Interviewer: What is the target?

Designer: A bacterial DUF4303 domain-containing protein. The site is mostly loops, with some strand and helix, and mixes acidic side chains with hydrophobic ones.

Interviewer: The target's sequence is MLRRCSLETEAVASLLMEVQPALTSAVSTGAREHVARLQAQGIEFYGYALLPGEPFNIGNLVAVTNSEADIQVPPGDEEYFEYRFAVDEWAHWWHDELSAANALLAEANERFASLHTRNPDGFEMDEVEVAYSEGLLEAVVSGLYAAKTSGTFGDKEPFLVVWMSDSDAAIITESVSRLNLPAIADEFIAAF

The starting design, a 63-residue minibinder, is SKELREKLKEVFEALRRFLKSKYGRYVDVYDATDEDLREFRRLYIEEFGDDVDRVIRRIKKAR

Co-folded model of the target and the binder:
Amino acid sequence: MLRRCSLETEAVASLLMEVQPALTSAVSTGAREHVARLQAQGIEFYGYALLPGEPFNIGNLVAVTNSEADIQVPPGDEEYFEYRFAVDEWAHWWHDELSAANALLAEANERFASLHTRNPDGFEMDEVEVAYSEGLLEAVVSGLYAAKTSGTFGDKEPFLVVWMSDSDAAIITESVSRLNLPAIADEFIAAF
Amino acid sequence: SKELREKLKEVFEALRRFLKSKYGRYVDVYDATDEDLREFRRLYIEEFGDDVDRVIRRIKKAR
């Protein structure tokens, strides 16, 4: 038992070490190219998000944007925070913009499935599944961060987040803290 | 808000249980068909109200 768990942990760590640099690069490149296309089309946004699906199945990254014109309530309305910052309420959902990253995720998920058998009756991730999921999510956040630091968003400083609709709020607040100016991150976290 | 997130967590968990019961195994909520989501809505709209529709919209937007 202990030796098999240690071997699985090492195999998953090895998989992540192999996948994370490629995934970070693919996310960074995909976001940069997507934003360049949006800018060329004159499409404005104050927020740019990546949605990586469920913790049990990180994949099918979708890019989501929102603009000031999309917010249906004025500042000061009690729902303003929800419309401005809760990505699930945002207007523009861009599919197929992260295809290279999604191909890497699909391949990684197949390899993970060959290394680890998920309990078919369970709803909770075990420690190996958590480490795998968090490792993929770290690469997604790092990729968006790399896109930002390479100048993708210019001088506009949009709100950036890796968002999950599930109750796992850790990646949401962690990504907001990494990706945004402290004042913006503090405002979001205090209200979230 | 925290209260909204907790309510939506309950709806997602109910959807996972519904899909698992229907298919006999864990099914990613983003793999649910439109028919699955309509059936889920019919069964759970009284319990969760508008939060069912909020979850369904999020799933449809994301896939």

How are mutations in the binder assessed?

Designer: Each step is compared with the current lead, the best design so far. All structures, and all gains or losses in binding, are computed rather than measured.

Interviewer: Characterise the effect of p.Asp28Leu with p.Lys61His.

Designer: Unfavourable: predicted binding suffers. Originally, loop residue Asp28 hydrogen-bonds to target Asn57, while Lys61, in helix 3, lies against target Trp93 and bonds to the backbone of target Asp88. The variant cannot be placed reliably, so its contacts offer no explanation, and neither mutation can be singled out.

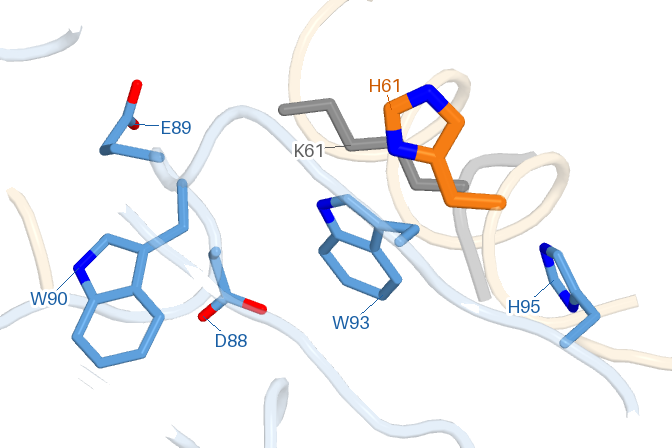
The p.Lys61His site, with the old side chain gray, the new one orange, and target residues including Asp88 and Trp93 blue. The close-ups each come from a single predicted structure, whose polar contacts are dashed; the discussion ignores those that don't recur across predictions.

Interviewer: Does p.Ala62Tyr leave binding better or worse?

Designer: Far better, as modelled, and this becomes the current lead. Alanine, in helix 3, only grazes the target. Tyrosine nestles against target Leu51, Gly53, Asn60, Val62 and Trp93, hydrogen-bonds to the backbone of Gly53 and Asn60, and bonds to target His95 through its own backbone. It appears to fill a vacant pocket while satisfying polar groups there.

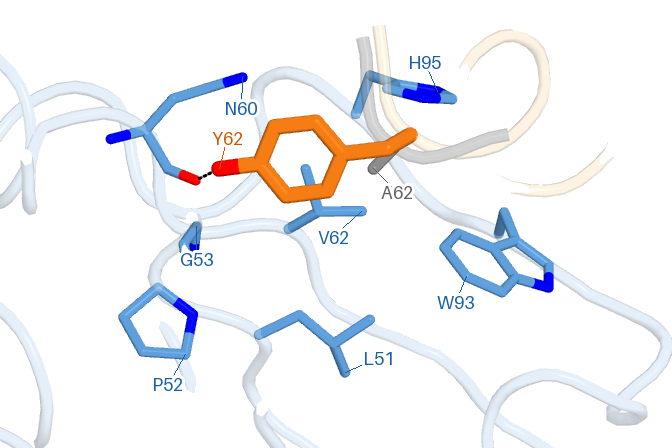
p.Ala62Tyr amid target Leu51, Gly53, Asn60, Val62 and Trp93.

Interviewer: Would a variant with p.Arg17Lys and p.Tyr62Ser bind less well?

Designer: Yes, it is predicted to. Position 17, in helix 1, touches target Phe123 either way, but Ser62 keeps only the backbone bond to target His95. Losing the ring is the likelier cause, though it isn't isolated.

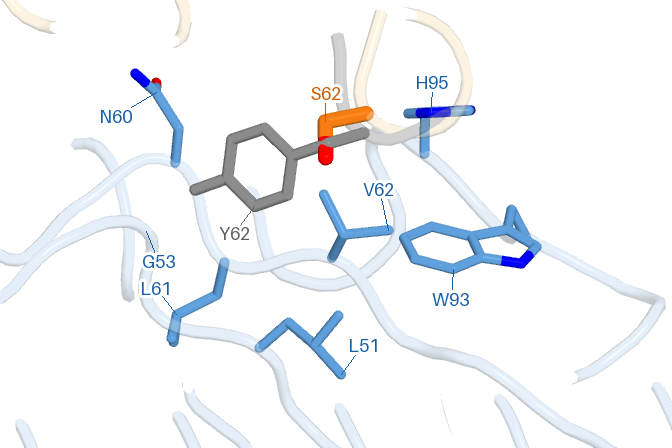
p.Tyr62Ser with target Leu51, Asn60 and His95.

Interviewer: Does p.Glu6Leu with p.Lys61Asn improve binding?

Designer: No, the prediction is roughly neutral. Leu6 removes a helix 1 charge near target Asp168 but makes no lasting contact. Asn61 loses the bond to target Asp88 while retaining Trp93 and His95, and binder Arg57 gains a salt bridge to target Glu89. Gains and losses may cancel, and neither mutation is kept.

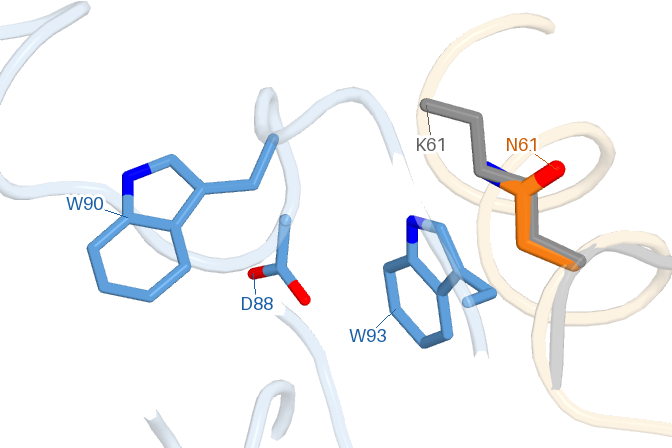
p.Lys61Asn beside target Asp88, Trp90 and Trp93.

Interviewer: What is the effect of p.Arg42Glu?

Designer: Neutral: computed binding is essentially unaltered, so arginine stays. Neither residue at this helix 2 position steadily touches the target, which probably explains why reversing the charge matters little.

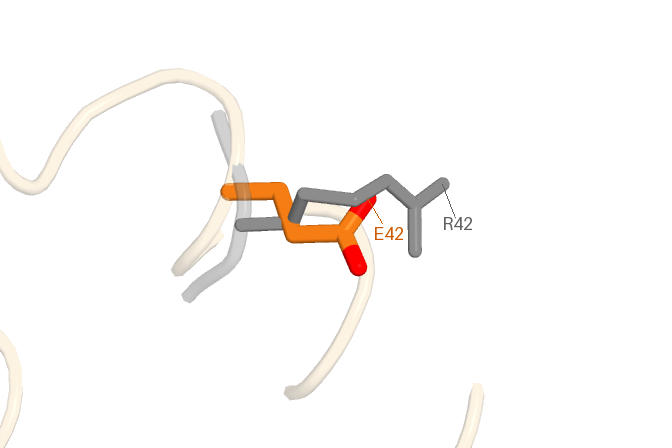
p.Arg42Glu, with no target residue near enough to draw.

Interviewer: Tell me whether p.Tyr62Leu makes binding better or worse.

Designer: Far worse, by prediction. Leucine still meets target Leu51, Val62 and Trp93, but the hydrogen bonds to Gly53, Asn60 and His95 disappear. Hydrophobic contact alone seems insufficient in this pocket.

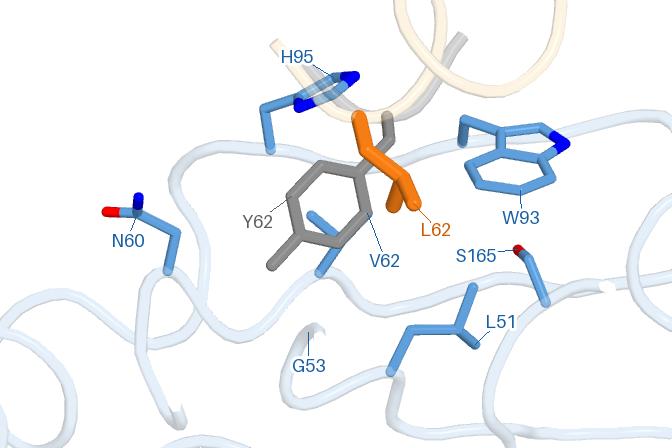
p.Tyr62Leu among target Leu51, Val62 and Trp93.

Interviewer: Would p.Arg16Lys plus p.Tyr62Glu weaken binding?

Designer: Yes, the predicted loss is large, with no dependable bound arrangement. In the current lead, Arg16 on helix 1 forms salt bridges with target Glu54 and Asp166. Lysine retains that charge, whereas glutamate would bring an acid into tyrosine's partly hydrophobic pocket. I suspect the latter, but both could contribute.

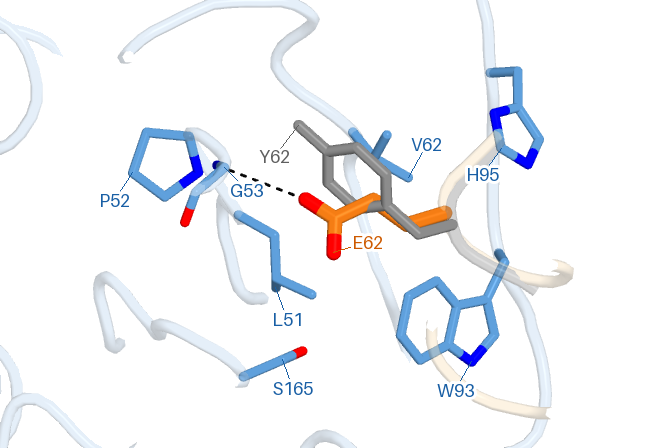
p.Tyr62Glu with target Leu51, Val62 and Trp93.

Interviewer: Does p.Asp28Ser with p.Ile45Gly help?

Designer: No, modelled binding is about level, and both are dropped. Ser28 replaces a likely repulsion from target Glu54 with a hydrogen bond, though it now touches target Asn57 without bonding. Position 45 has no stable target contact either way, but glycine might loosen helix 2 and offset a gain.

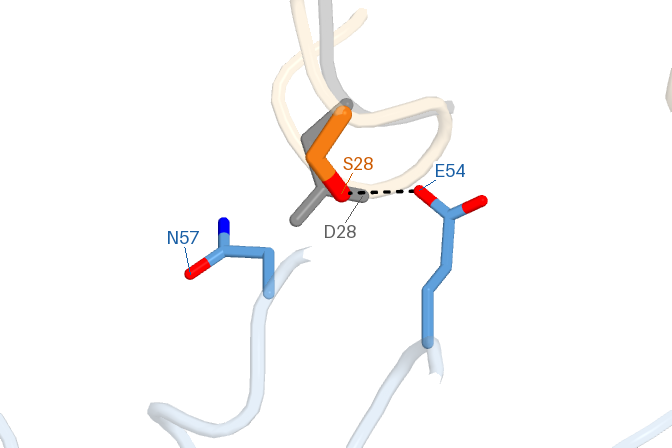
p.Asp28Ser beside target Glu54 and Asn57.

Interviewer: Characterise p.Tyr26Phe combined with p.Tyr62His.

Designer: Very unfavourable in the prediction. Loop residue 26 stays against target Phe56 and meets Arg118, but loses its hydrogen bond to target Glu54. His62 bonds to the backbone of target Leu51 and Asn60, yet gives up Gly53 and Trp93. The smaller ring may fill the pocket poorly, although the two effects aren't separated.

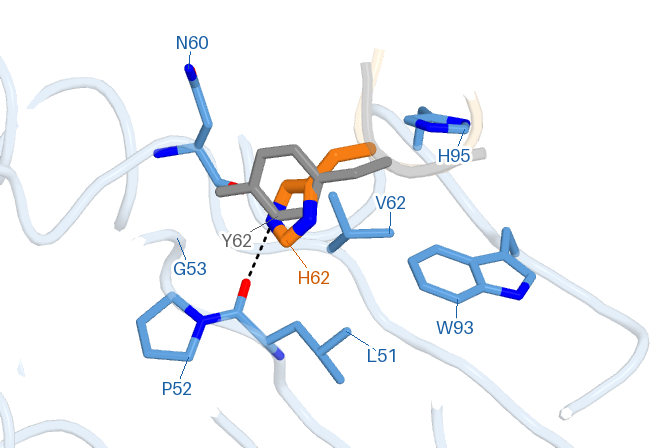
p.Tyr62His with target Leu51, Gly53, Asn60 and Trp93.

Interviewer: Is binding better or worse with p.Lys61Arg?

Designer: Neither; predicted binding looks about equal, and the current lead stands. Arginine keeps lysine's contacts and adds hydrogen bonds to the backbone of target Trp90 and Ala91, with no evident benefit.

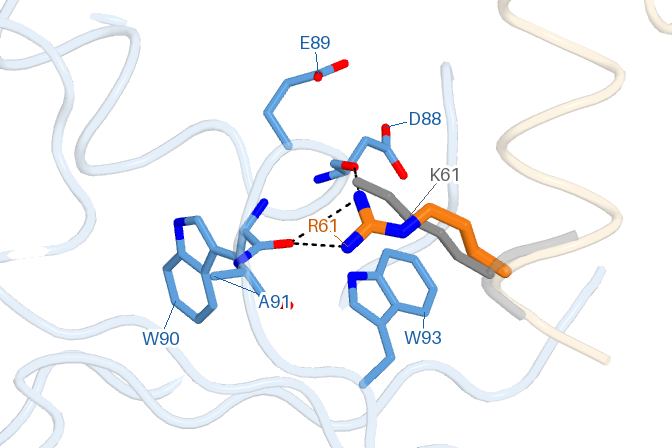
p.Lys61Arg near target Asp88, Trp90, Ala91 and Trp93.

Interviewer: Would p.Lys20Leu together with p.Lys61Arg bind less well?

Designer: No, it is expected to bind better, and both enter the current lead. Leu20, in helix 1, gives up lysine's salt bridge to target Asp121 but stays against Phe123. Arg61 again bonds to target Trp90 and Ala91. Since arginine alone looks neutral, leucine seems to make the difference, by itself or in partnership, perhaps because a nonpolar side chain suits that aromatic neighbour.

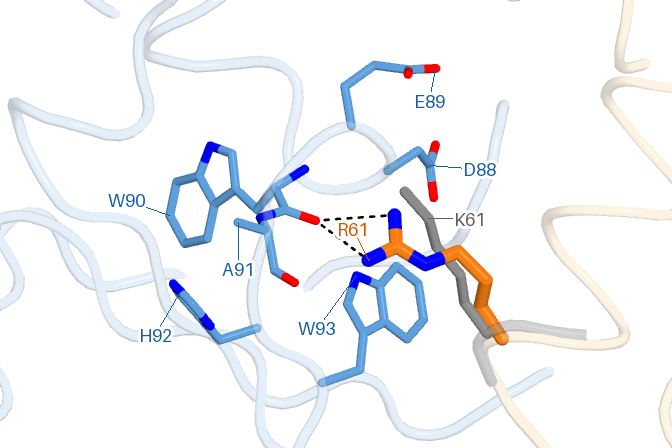
p.Lys61Arg alongside target Trp90, Ala91 and Trp93.

Interviewer: Does p.Arg61Phe improve binding?

Designer: No, it makes predicted binding far worse. Arginine bonds to the target's backbone and lies along its Trp93, while the variant finds no convincing placement. A rigid, bulky ring may not fit, but there are no contacts to confirm that.

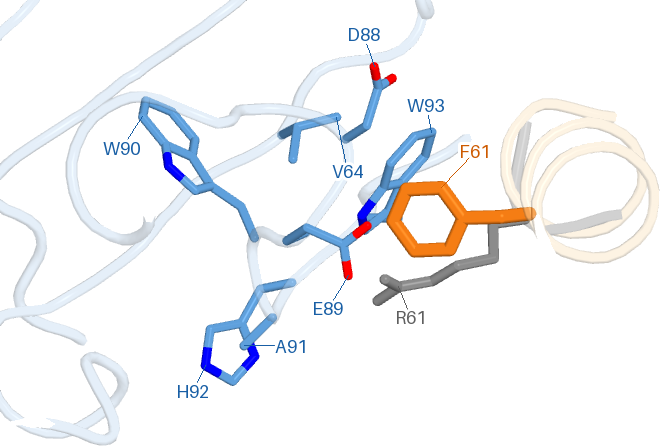
p.Arg61Phe laid onto the earlier design's pose, near target Trp90, Ala91 and Trp93.

Interviewer: How does p.Phe12Arg affect binding?

Designer: Favourably: computed binding improves, and Arg12 joins the current lead. Phenylalanine, in helix 1, merely rests against target Asp166. Arginine forms salt bridges with target Glu54 and Asp166 and touches Ser165. A positive charge appears to suit this acidic patch better than a nonpolar ring.

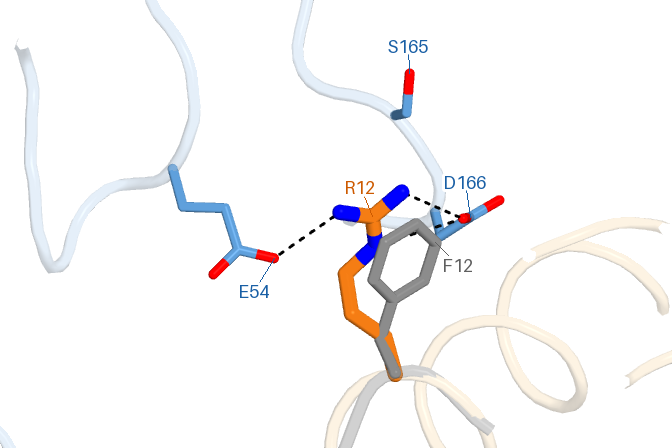
p.Phe12Arg with target Glu54, Ser165 and Asp166.

Interviewer: Better or worse with p.Tyr26Gln?

Designer: Neither, as modelled, so tyrosine remains. Its ring lies against target Phe56, Asn57 and Arg118, whereas glutamine touches target Phe123 and bonds to the backbone of Asn119 and Gly122. One set of contacts seems to substitute for the other.

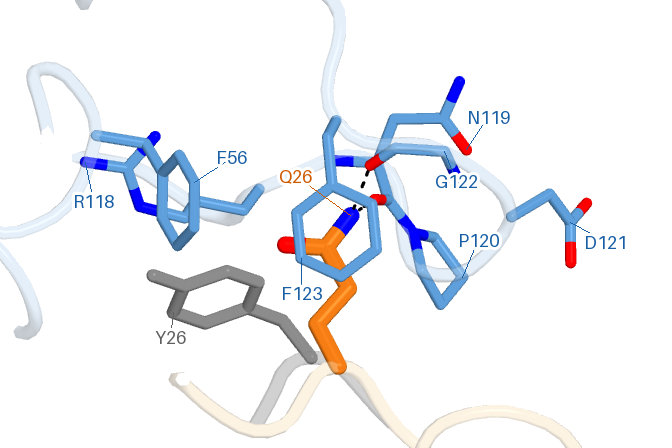
p.Tyr26Gln among target Phe56, Arg118, Asn119, Gly122 and Phe123.

Interviewer: Would the p.Arg5Ser and p.Tyr62Leu variant bind less well?

Designer: Yes, far less well, the prediction says. Ser5, in helix 1, loses arginine's contacts with target Ser167 and Phe192, and Leu62 again lacks tyrosine's hydrogen bonds. The earlier leucine result suggests it could account for the drop, leaving serine's share unknown.

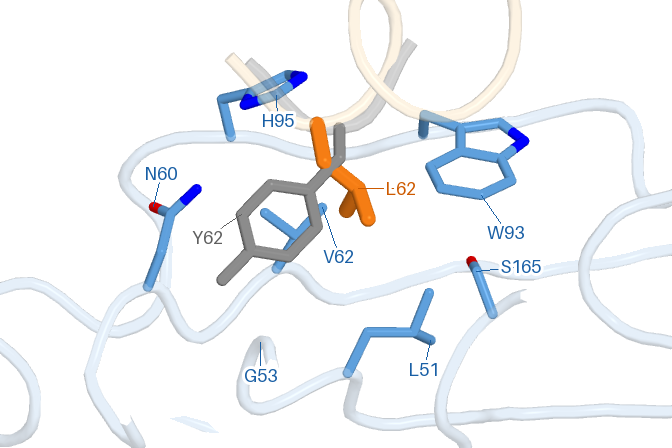
p.Tyr62Leu with target Leu51, Gly53, Asn60 and Trp93.

Interviewer: Does p.Leu8Met with p.Arg63Phe improve binding?

Designer: No, computed binding falls sharply. Met8, in helix 1, touches target Asp166 as leucine does. At the binder's tip, Phe63 loses arginine's backbone hydrogen bond to target His95 and only brushes it. That points tentatively to position 63, though the contacts hardly explain so large a fall.

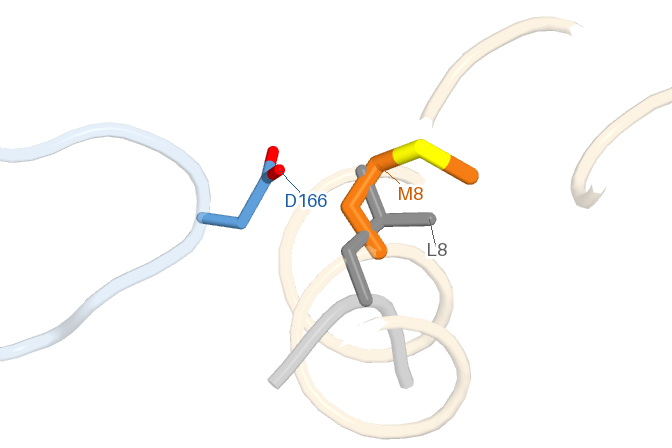
p.Leu8Met beside target Asp166.

Interviewer: Characterise the effect of p.Arg61Leu.

Designer: Neutral: predicted binding holds, and arginine stays. Leucine forfeits the bonds to target Asp88, Trp90 and Ala91, but preserves the Trp93 contact and the backbone bond to target His95. Asparagine preserves those two as well, suggesting they matter more than charge here.

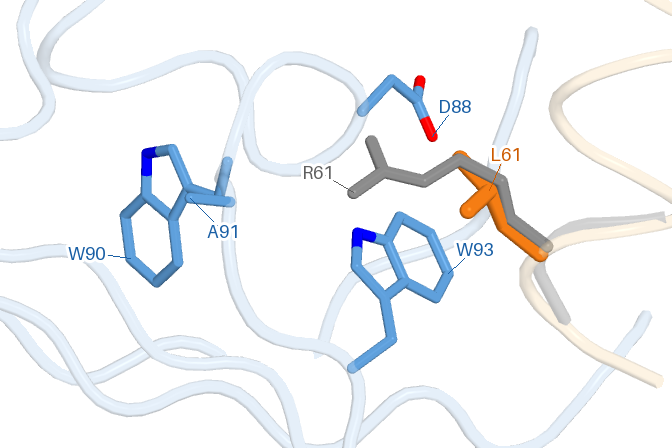
p.Arg61Leu near target Asp88, Trp90, Ala91 and Trp93.

Interviewer: Tell me whether p.Leu20Phe leaves binding better or worse.

Designer: Neither; the two are predicted to bind about equally, and leucine is retained. Phenylalanine stays against target Asp121 and trades Phe123 for Pro120, so this target loop seems to accept either nonpolar shape.

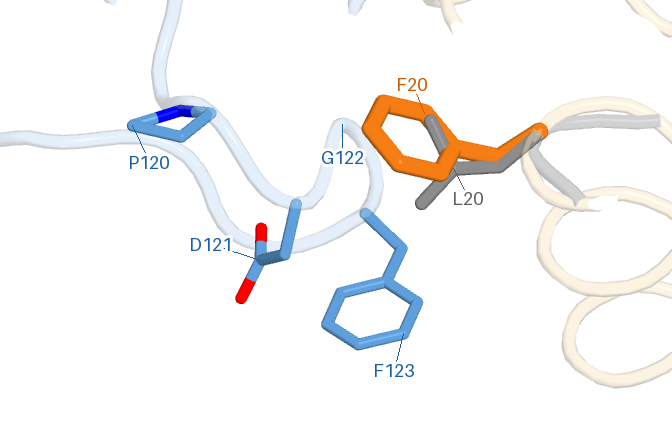
p.Leu20Phe beside target Pro120, Asp121 and Phe123.

Interviewer: Which design is best overall?

Designer: The one carrying p.Phe12Arg, p.Lys20Leu, p.Lys61Arg and p.Ala62Tyr. It is predicted to bind far better than the start, with a confidently modelled interface.

Its sequence is SKELREKLKEVREALRRFLLSKYGRYVDVYDATDEDLREFRRLYIEEFGDDVDRVIRRIKRYR

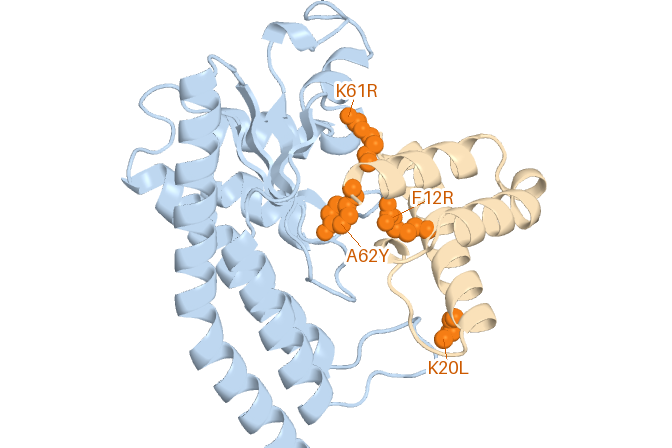
The whole final complex, with the target pale blue, the binder pale orange and side chains that differ from the start as orange spheres.

Interviewer: What does this target want from a binder?

Designer: Above all, the predictions favor tyrosine at binder position 62, combining contact with target Leu51 and Val62 with hydrogen bonds to the backbone of target Gly53 and Asn60. They also favor arginine at 12, facing target Glu54 and Asp166, in an interface where binder Lys9, Arg16 and Arg58 pair with acids too. At 20, they lean toward a nonpolar residue, leucine or phenylalanine, at least alongside Arg61. Position 61 accepts lysine, arginine or leucine against target Trp93.

They argue against replacing Tyr62 or placing phenylalanine at 61. Less certainly, since each comes paired with another mutation, they also disfavor histidine at 61 and phenylalanine at 63, in the stretch where the binder's backbone meets target His95.